The target was the acyl-coenzyme A thioesterase THEM4 from Cupriavidus, possibly a single domain of it. Its binding site lay along a strand near the N-terminus and the surface beside it.

Target sequence: MSAPMLVLLPATSDTPHGFRRVRSSPGFMTTCGDFYVHESEPILATRITTAHLNAQDIVHGGFLATLADSAYGVILRRTNPDLIPRTAQLSVSYLGAVREGEFVEARVTLHKIGKRLMNGSCDVYVGDRMVLQTTAVFSVVAA

Starting design, an 83-residue minibinder: QDYSKPDEKHTAILKNGESKTLDLSEGDYVKLFKKEDGELNTTTHFKGKTETQEEYAKDKKITVFKNGDEVLAKFNGFIYLLN

This is the structural model for those sequences.
């Protein structure tokens, strides 16, 4: 299996300043909307649509976890393109509701990248408001 | 997709102000124009459709891949979809 590379898509008028649209991995992520990586900061972001909402018209908690989980992978691959991450543990604290139209930013910190394991945190924001806090362990293998 | 073995691969070395047209198989092509400010204008003609985009190119080396139904460029440490 070749190491997957980040593929950047052409900017559109909807592309937020400082971000580039990333092509989603095939499968589940292609059903999850458009994703944006910040050009310099360790951020994966998306804009909330009706497809992300639960029955109470707030963002489904599972989608926020998906965004955080994907953010770890995208940021790791950007800085360590020879590594393939697989989620081993994800711990999630839900701190606030997120609503349609909000622009959600997942900020990743890679605390340690060992030979077989990566530990990190990912905090999710709408503006300055933290809505989700995570920690995670990923197994990593060479591509 | 496996970009280590593309169907077709072309390389251009461009200083600011230079241009090059990379002729691809089957009448397809990519016109590359690196402006004086470093913005790289790409015009991609592929299977009868033409797309144009601009991206700042800090690298002189621009590698274009024709792979399946996609035309891609590698520079600045990223891959860019051109079509």
């Amino acid at each position: 299996m070749s190491a997957p590379m980040l593929v950047l898509l052409p900017a559109t008028s909807d592309t937020p300043h400082g971000f580039r649209r990333v092509r989603s991995s095939p499968g589940f992520m292609t059903t999850c909307g458009d994703f944006y990586v910040h050009e310099s900061e360790p951020i994966l972001a998306t804009r909330i649509t009706t497809a992300h909402l639960n029955a109470q018209d707030i963002v489904h908690g599972g989608f926020l976890a998906t965004l955080a989980d994907s953010a770890y992978g995208v940021i790791l691959r950007r800085t360590n393109p020879d590594l393939i991450p697989r989620t081993a543990q994800l711990s999630v604290s839900y701190l606030g509701a997120v609503r349609e139209g909000e622009f959600v930013e997942a900020r990743v910190t890679l605390h340690k990248i060992g030979k077989r394991l990566m530990n990190g945190s990912c905090d999710v924001y709408v503006g300055d408001r933290m809505v989700l806090q995570t920690t995670a362990v990923f197994s990593v293998v060479a591509a | 997709q496996d970009y280590s073995k593309p169907d077709e691969k072309h390389t251009a070395i461009l200083k600011n102000g230079e241009s090059k047209t990379l002729d691809l198989s089957e009448g397809d092509y990519v016109k590359l124009f690196k402006k004086e400010d470093g913005e790289l204008n790409t015009t991609t003609h592929f299977k009868g459709k033409t797309e144009t985009q601009e991206e700042y190119a800090k690298d002189k080396k621009i590698t274009v891949f024709k792979n399946g139904d996609e035309v891609l460029a590698k520079f600045n440490g990223f891959i860019y979809l051109l079509n």

At the start, binder I79 and L81 formed backbone hydrogen bonds with target L8, pairing strand with strand, while binder residues 78 to 81 covered target M5, V7, L8 and L9. Binder Y3 lay against target V7 and hydrogen-bonded to target R23, and binder Q53 met target P10. Salt bridges joined binder E55 to target R20 and binder E70 to target R23.

All structures and binding effects here were computed, not measured. Each variant was made by editing the parent, meaning the best binder so far, and was compared with it.

Scored S4H. Predicted verdict: neutral. Neither serine nor histidine at this binder loop position kept a lasting contact with the target, and the parent stayed.

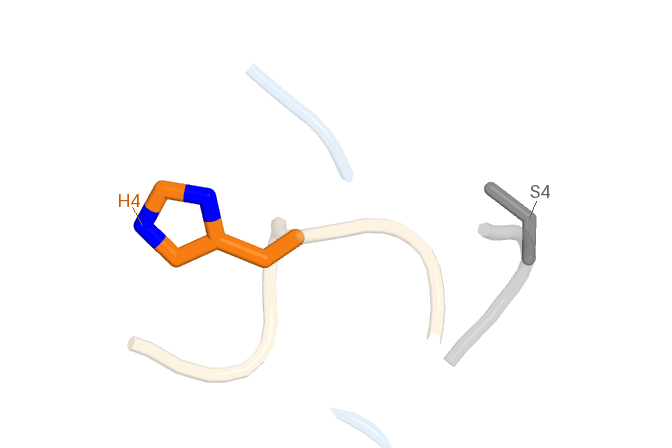
S4H, with the old binder overlaid on the new pose, the old side chain gray and the new one orange; target residues, blue in close-ups, are too distant to appear here. Dashes in these pictures mark polar contacts in a single prediction; only those that persist from model to model count as bonds in the text.

The computed effect of Y3D on binding was null. Aspartate gave up the loop tyrosine's contact with target V7 and its hydrogen bond to target R23, which suggested that neither contributed much. The edit was not kept.

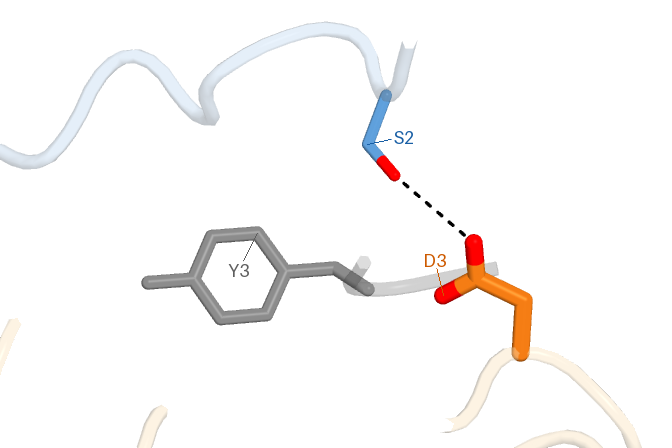
Y3D near target S2, with the old binder overlaid on the new pose.

Variant I79V, predicted effect: neutral for binding. On the pairing strand, the shorter valine no longer reached target V7 but retained the contact with M5 and the backbone bond to L8. The lost methyl group appeared dispensable, and the parent was unchanged.

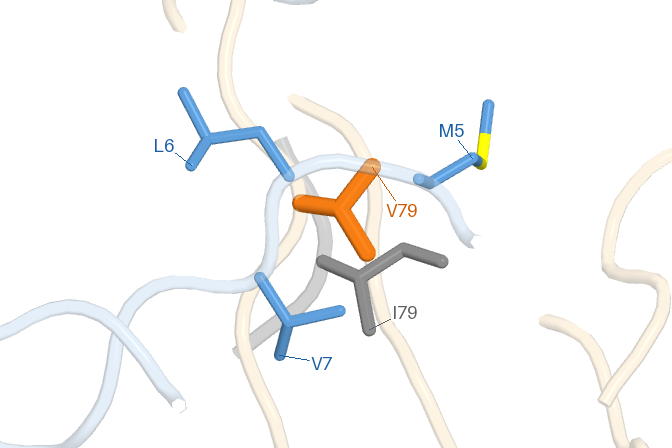
I79V beside target M5, L6 and V7.

What D2G+E70F did to predicted binding was weaken it. Binder D2, in a loop, had only grazed target S2, whereas E70, on a strand, had formed the salt bridge with target R23. The variant could not be placed reliably and was dropped. Loss of the charge pair was a plausible cause, though the edits were not separated.

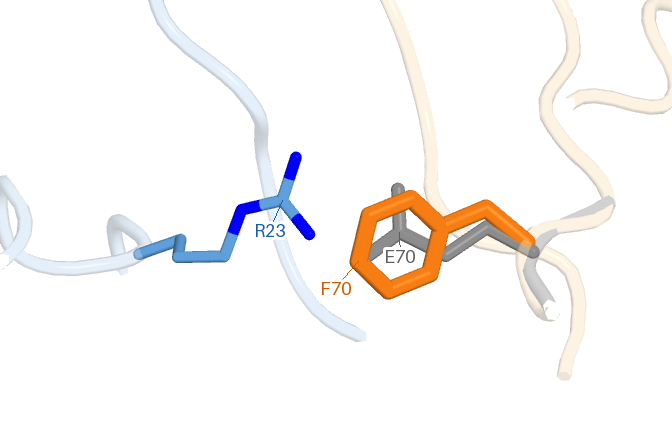
E70F beside target R23, with the variant overlaid on the earlier pose.

The E55F+L81K variant was predicted to bind more tightly than the parent. At strand position 55, phenylalanine gave up the salt bridge but still lay against target R20, whose flat guanidinium and aliphatic stem can both accommodate a ring. Binder K81 kept the backbone bond to target L8 and the contact with L9, and also reached P10. Elsewhere, binder E54 gained a backbone hydrogen bond to target R20, and binder F78 met target V37. Both edits were carried forward, their separate shares unresolved.

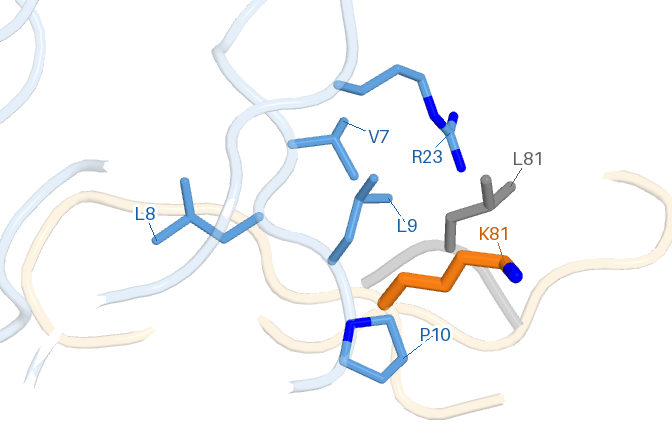
L81K among target V7, L8, L9, P10 and R23.

Scored N67Q. Predicted verdict: gain. Neither amide at this binder strand position touched the target consistently, so the contacts did not explain the result. This variant became the parent.

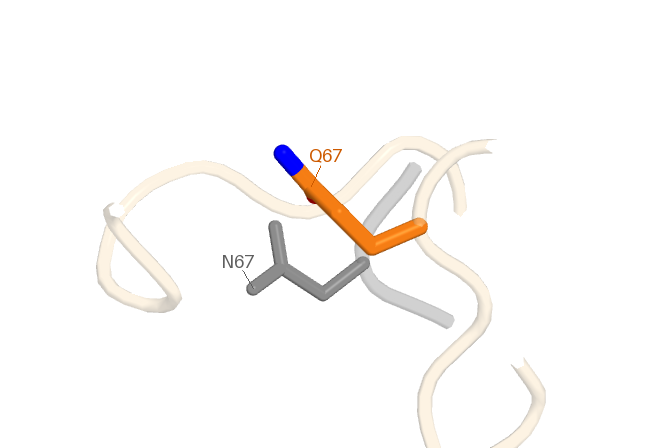
N67Q, with no target residue near enough to be drawn.

The computed effect of Y56R+G77E on binding was strongly unfavorable. Binder Y56, on a strand, had rested against target E39 and S40 and made a backbone hydrogen bond to E39; arginine merely brushed E39. In a binder loop, E77 formed a salt bridge with target R78, where glycine had only skimmed M5 and R78. Binder K81 also lost target P10. Matching charges apparently did not repay the lost packing or the loss of a flexible glycine, and the pair was dropped.

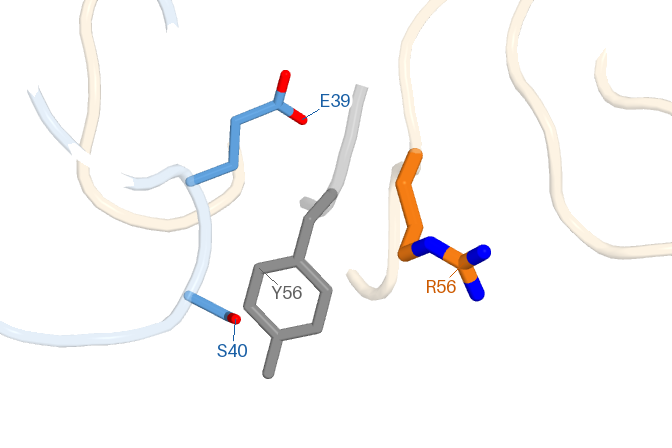
Y56R beside target E39 and S40.

Variant K74L+K81L, predicted effect: neutral for binding. At binder strand position 74, leucine loosened the contact with target M5. At 81, leucine kept the backbone bond to target L8 and the contact with P10, lost L9, and removed a positive charge near target R23. Small gains and losses may have cancelled. The parent kept both lysines.

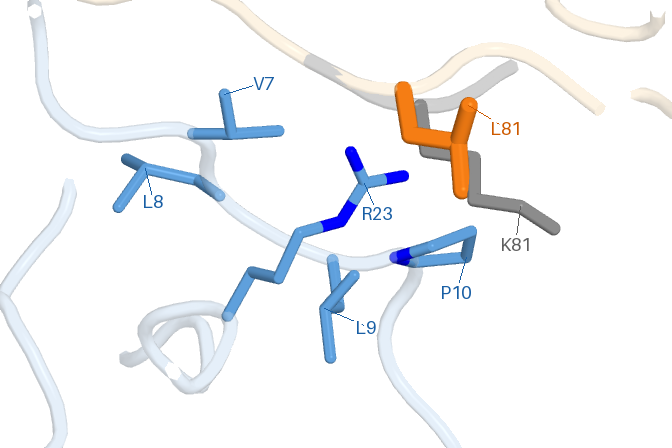
K81L among target V7, L8, L9, P10 and R23.

What E70D+Y80V did to modelled binding was weaken it sharply. The edits shortened the acid that paired with target R23 and removed the pairing-strand ring that lay on target L8. No dependable pose emerged, and either shorter side chain could have been responsible. Neither was kept.

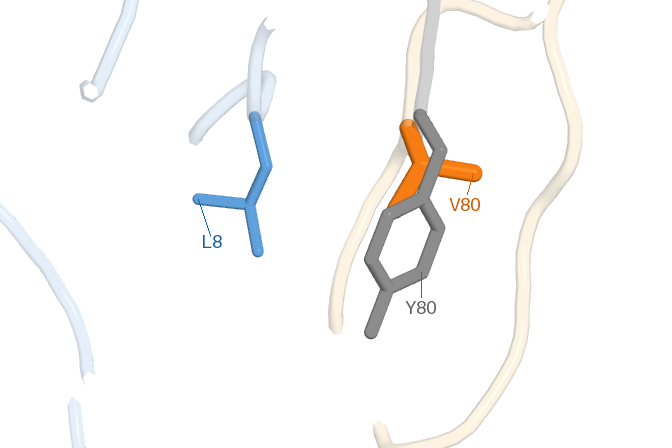
Y80V beside target L8.

The F55Y variant was predicted to bind about as tightly as the parent. Both rings rested on target R20, and the added hydroxyl seemed to offer nothing further. F55 stayed.

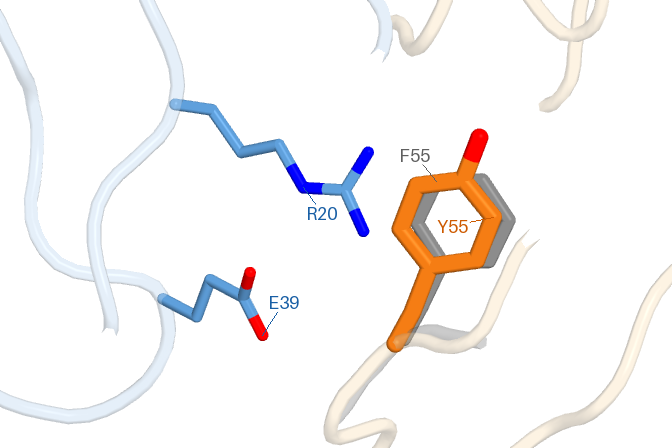
F55Y beside target R20 and E39.

Scored F55E. Predicted verdict: a large loss. Restoring the original glutamate removed the ring from target R20 and left no trustworthy pose, so the parent stood. This single edit suggested that nonpolar packing suited the position better than an opposite charge. Context probably mattered too, since the starting design had docked with E55.

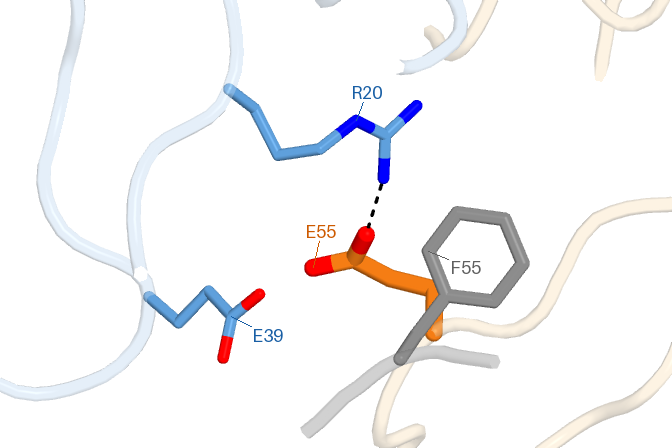
F55E beside target R20 and E39.

The computed effect of Y56N+G77V on binding was strongly unfavorable. Asparagine replaced the ring beside target E39 and S40, and valine added a branched side chain near target M5 and R78. The variant's placement was uncertain, and it was discarded. Two variants that changed binder 56 and 77 together had now fared badly, without showing which position was sensitive.

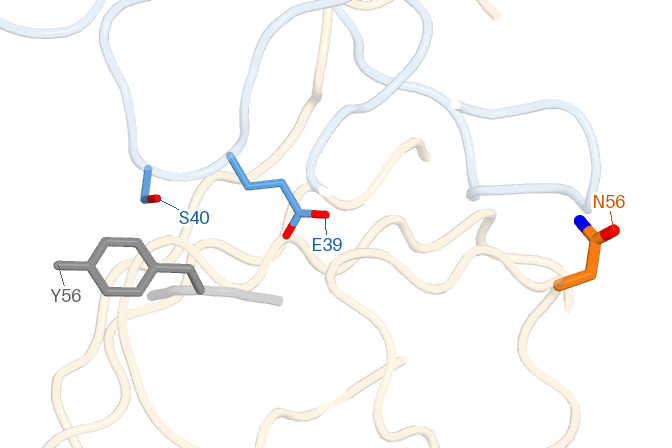
Y56N beside target E39 and S40, with the variant overlaid on the earlier pose.

Variant E70Y+K81M, predicted effect: very unfavorable for binding. Methionine preserved the lysine's backbone bond to target L8 and its contacts with L9 and P10. Tyrosine at 70 lost the salt bridge to target R23 and found no lasting substitute. That made binder position 70 the likelier cause, although it was not edited alone. The pair was dropped.

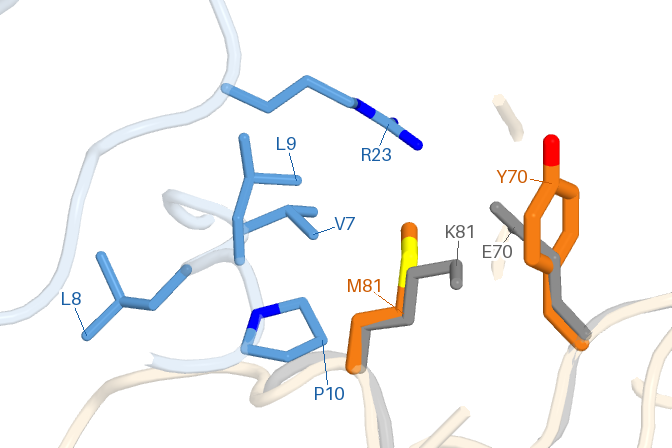
E70Y+K81M with target V7, L8, L9, P10 and R23.

What K58Y did to predicted binding was weaken it greatly. Neither residue at this binder loop position held a persistent contact with the target, but nearby binder Y56 stopped resting against target E39. The harm was probably indirect, perhaps through a change in the loop's shape. The parent kept K58.

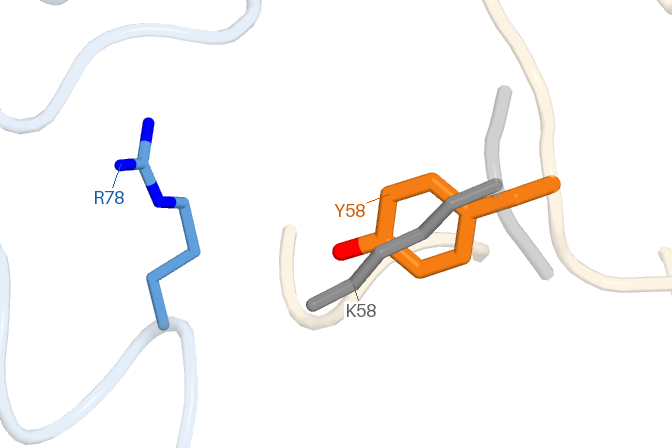
K58Y near target R78.

The K81F variant was predicted to bind far less tightly than the parent. Phenylalanine retained the backbone bond to target L8, touched V7 and R23 as well as L9 and P10, and removed the like-charge pairing with R23. These contacts did not account for the loss; perhaps a rigid ring fitted less well than lysine or leucine. K81 stayed.

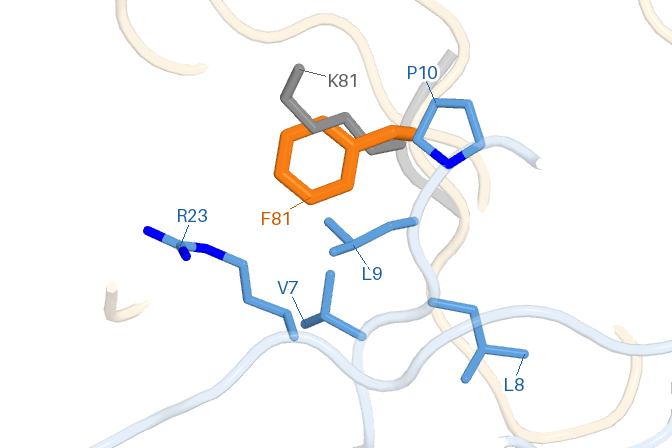
K81F among target V7, L8, L9, P10 and R23.

Scored F78V. Predicted verdict: a large loss. From the pairing strand, the binder's phenylalanine had reached across target L6, L8, V37, V74 and R78, whereas valine touched only L6 and L8. Binder Y56 also lost its packing against target E39 and S40, and binder K81 no longer sat close to target R23. The ring appeared to anchor the binder in a mostly hydrophobic pocket between the target's strands and a helix, and it was retained.

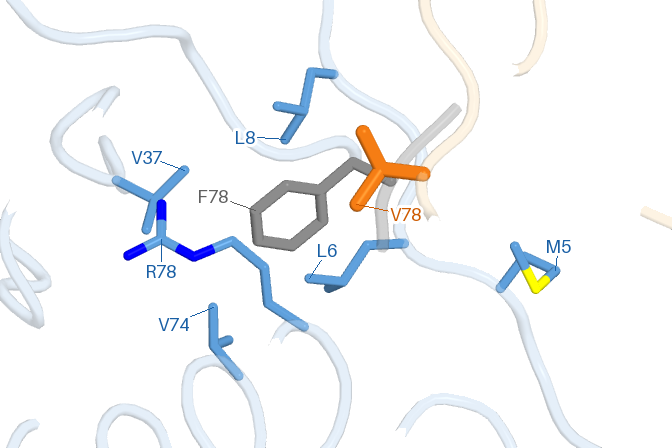
F78V among target M5, L6, L8, V37, V74 and R78.

The computed effect of Y56P on binding was favorable. Proline gave up the backbone hydrogen bond to target E39 but still lay against E39 and S40. Binder Y80 gained contact with target R20, while binder Y3 lost target V7. The compact, rigid ring may have held the backbone in a useful shape, and this variant became the parent. Tyrosine itself was evidently not required, which cast suspicion on the G77 edits in the earlier pairs without clearing arginine or asparagine at 56.

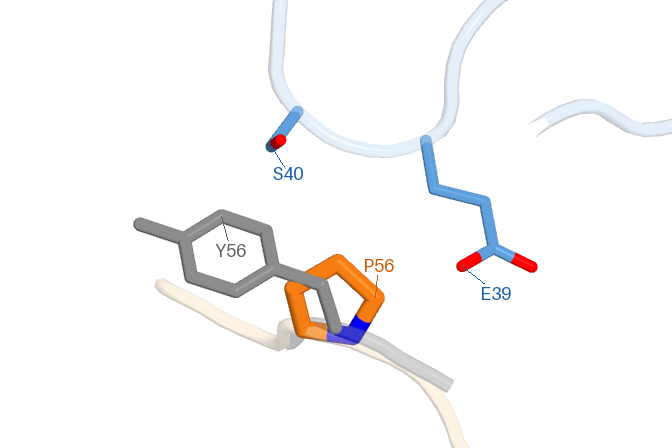
Y56P beside target E39 and S40.

Variant F55I+L72F, predicted effect: favorable for binding. Isoleucine kept the contact with target R20, suggesting that binder position 55 did not need an aromatic ring. At strand position 72, phenylalanine settled against target V7, which leucine had scarcely reached. Binder Y3 regained target V7, and binder E54 lost its backbone bond to target R20. Both edits were kept, and neither could be credited alone.

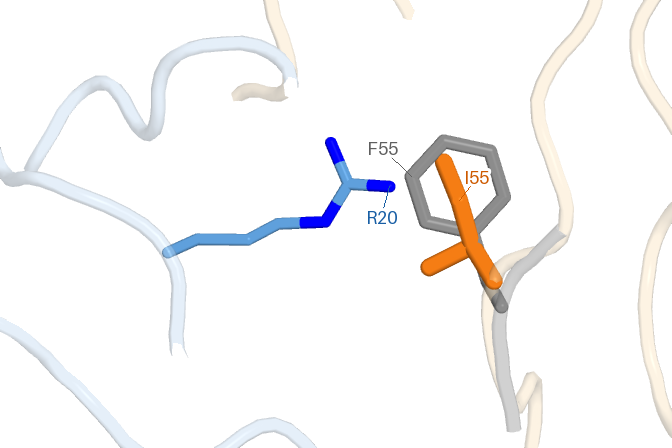
F55I beside target R20.

That variant was the best overall. It carried E55I+Y56P+N67Q+L72F+L81K and was predicted to bind far better than the starting design, with a confidently modelled interface.

Final design: QDYSKPDEKHTAILKNGESKTLDLSEGDYVKLFKKEDGELNTTTHFKGKTETQEIPAKDKKITVFKQGDEVFAKFNGFIYKLN

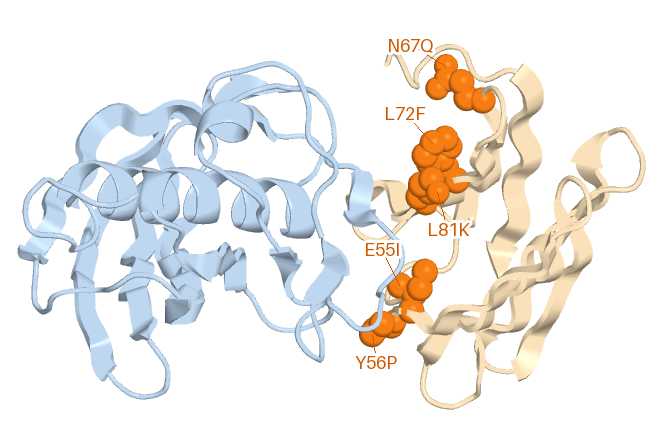
The final complex, with the target pale blue, the binder pale orange and the side chains that differ from the start as orange spheres.

Against this target, the predictions favored a binder strand that paired with the backbone of target L6 and L8 through binder positions 79 and 81. The clearest anchor was a large hydrophobic ring at binder 78, reaching target V37, V74 and R78. Isoleucine or valine served at binder 79, and lysine or leucine at 81. Beside that strand, they favored isoleucine or an aromatic residue at 55 against target R20, and proline at 56 against target E39. Glutamate at 70 for target R23, phenylalanine at 72 for target V7, tyrosine at 80 for target L8 and R20, and glycine at 77 also looked preferable, though only on the evidence of paired edits. Glutamine at 67 helped for no visible reason.

The predictions disfavored shrinking binder 78 to valine, returning glutamate to 55, and placing phenylalanine at 81 or tyrosine at 58. Every variant that altered binder E70 or G77 also lost ground. An extra salt bridge or a longer list of contacts was not, by itself, a sign of tighter predicted binding.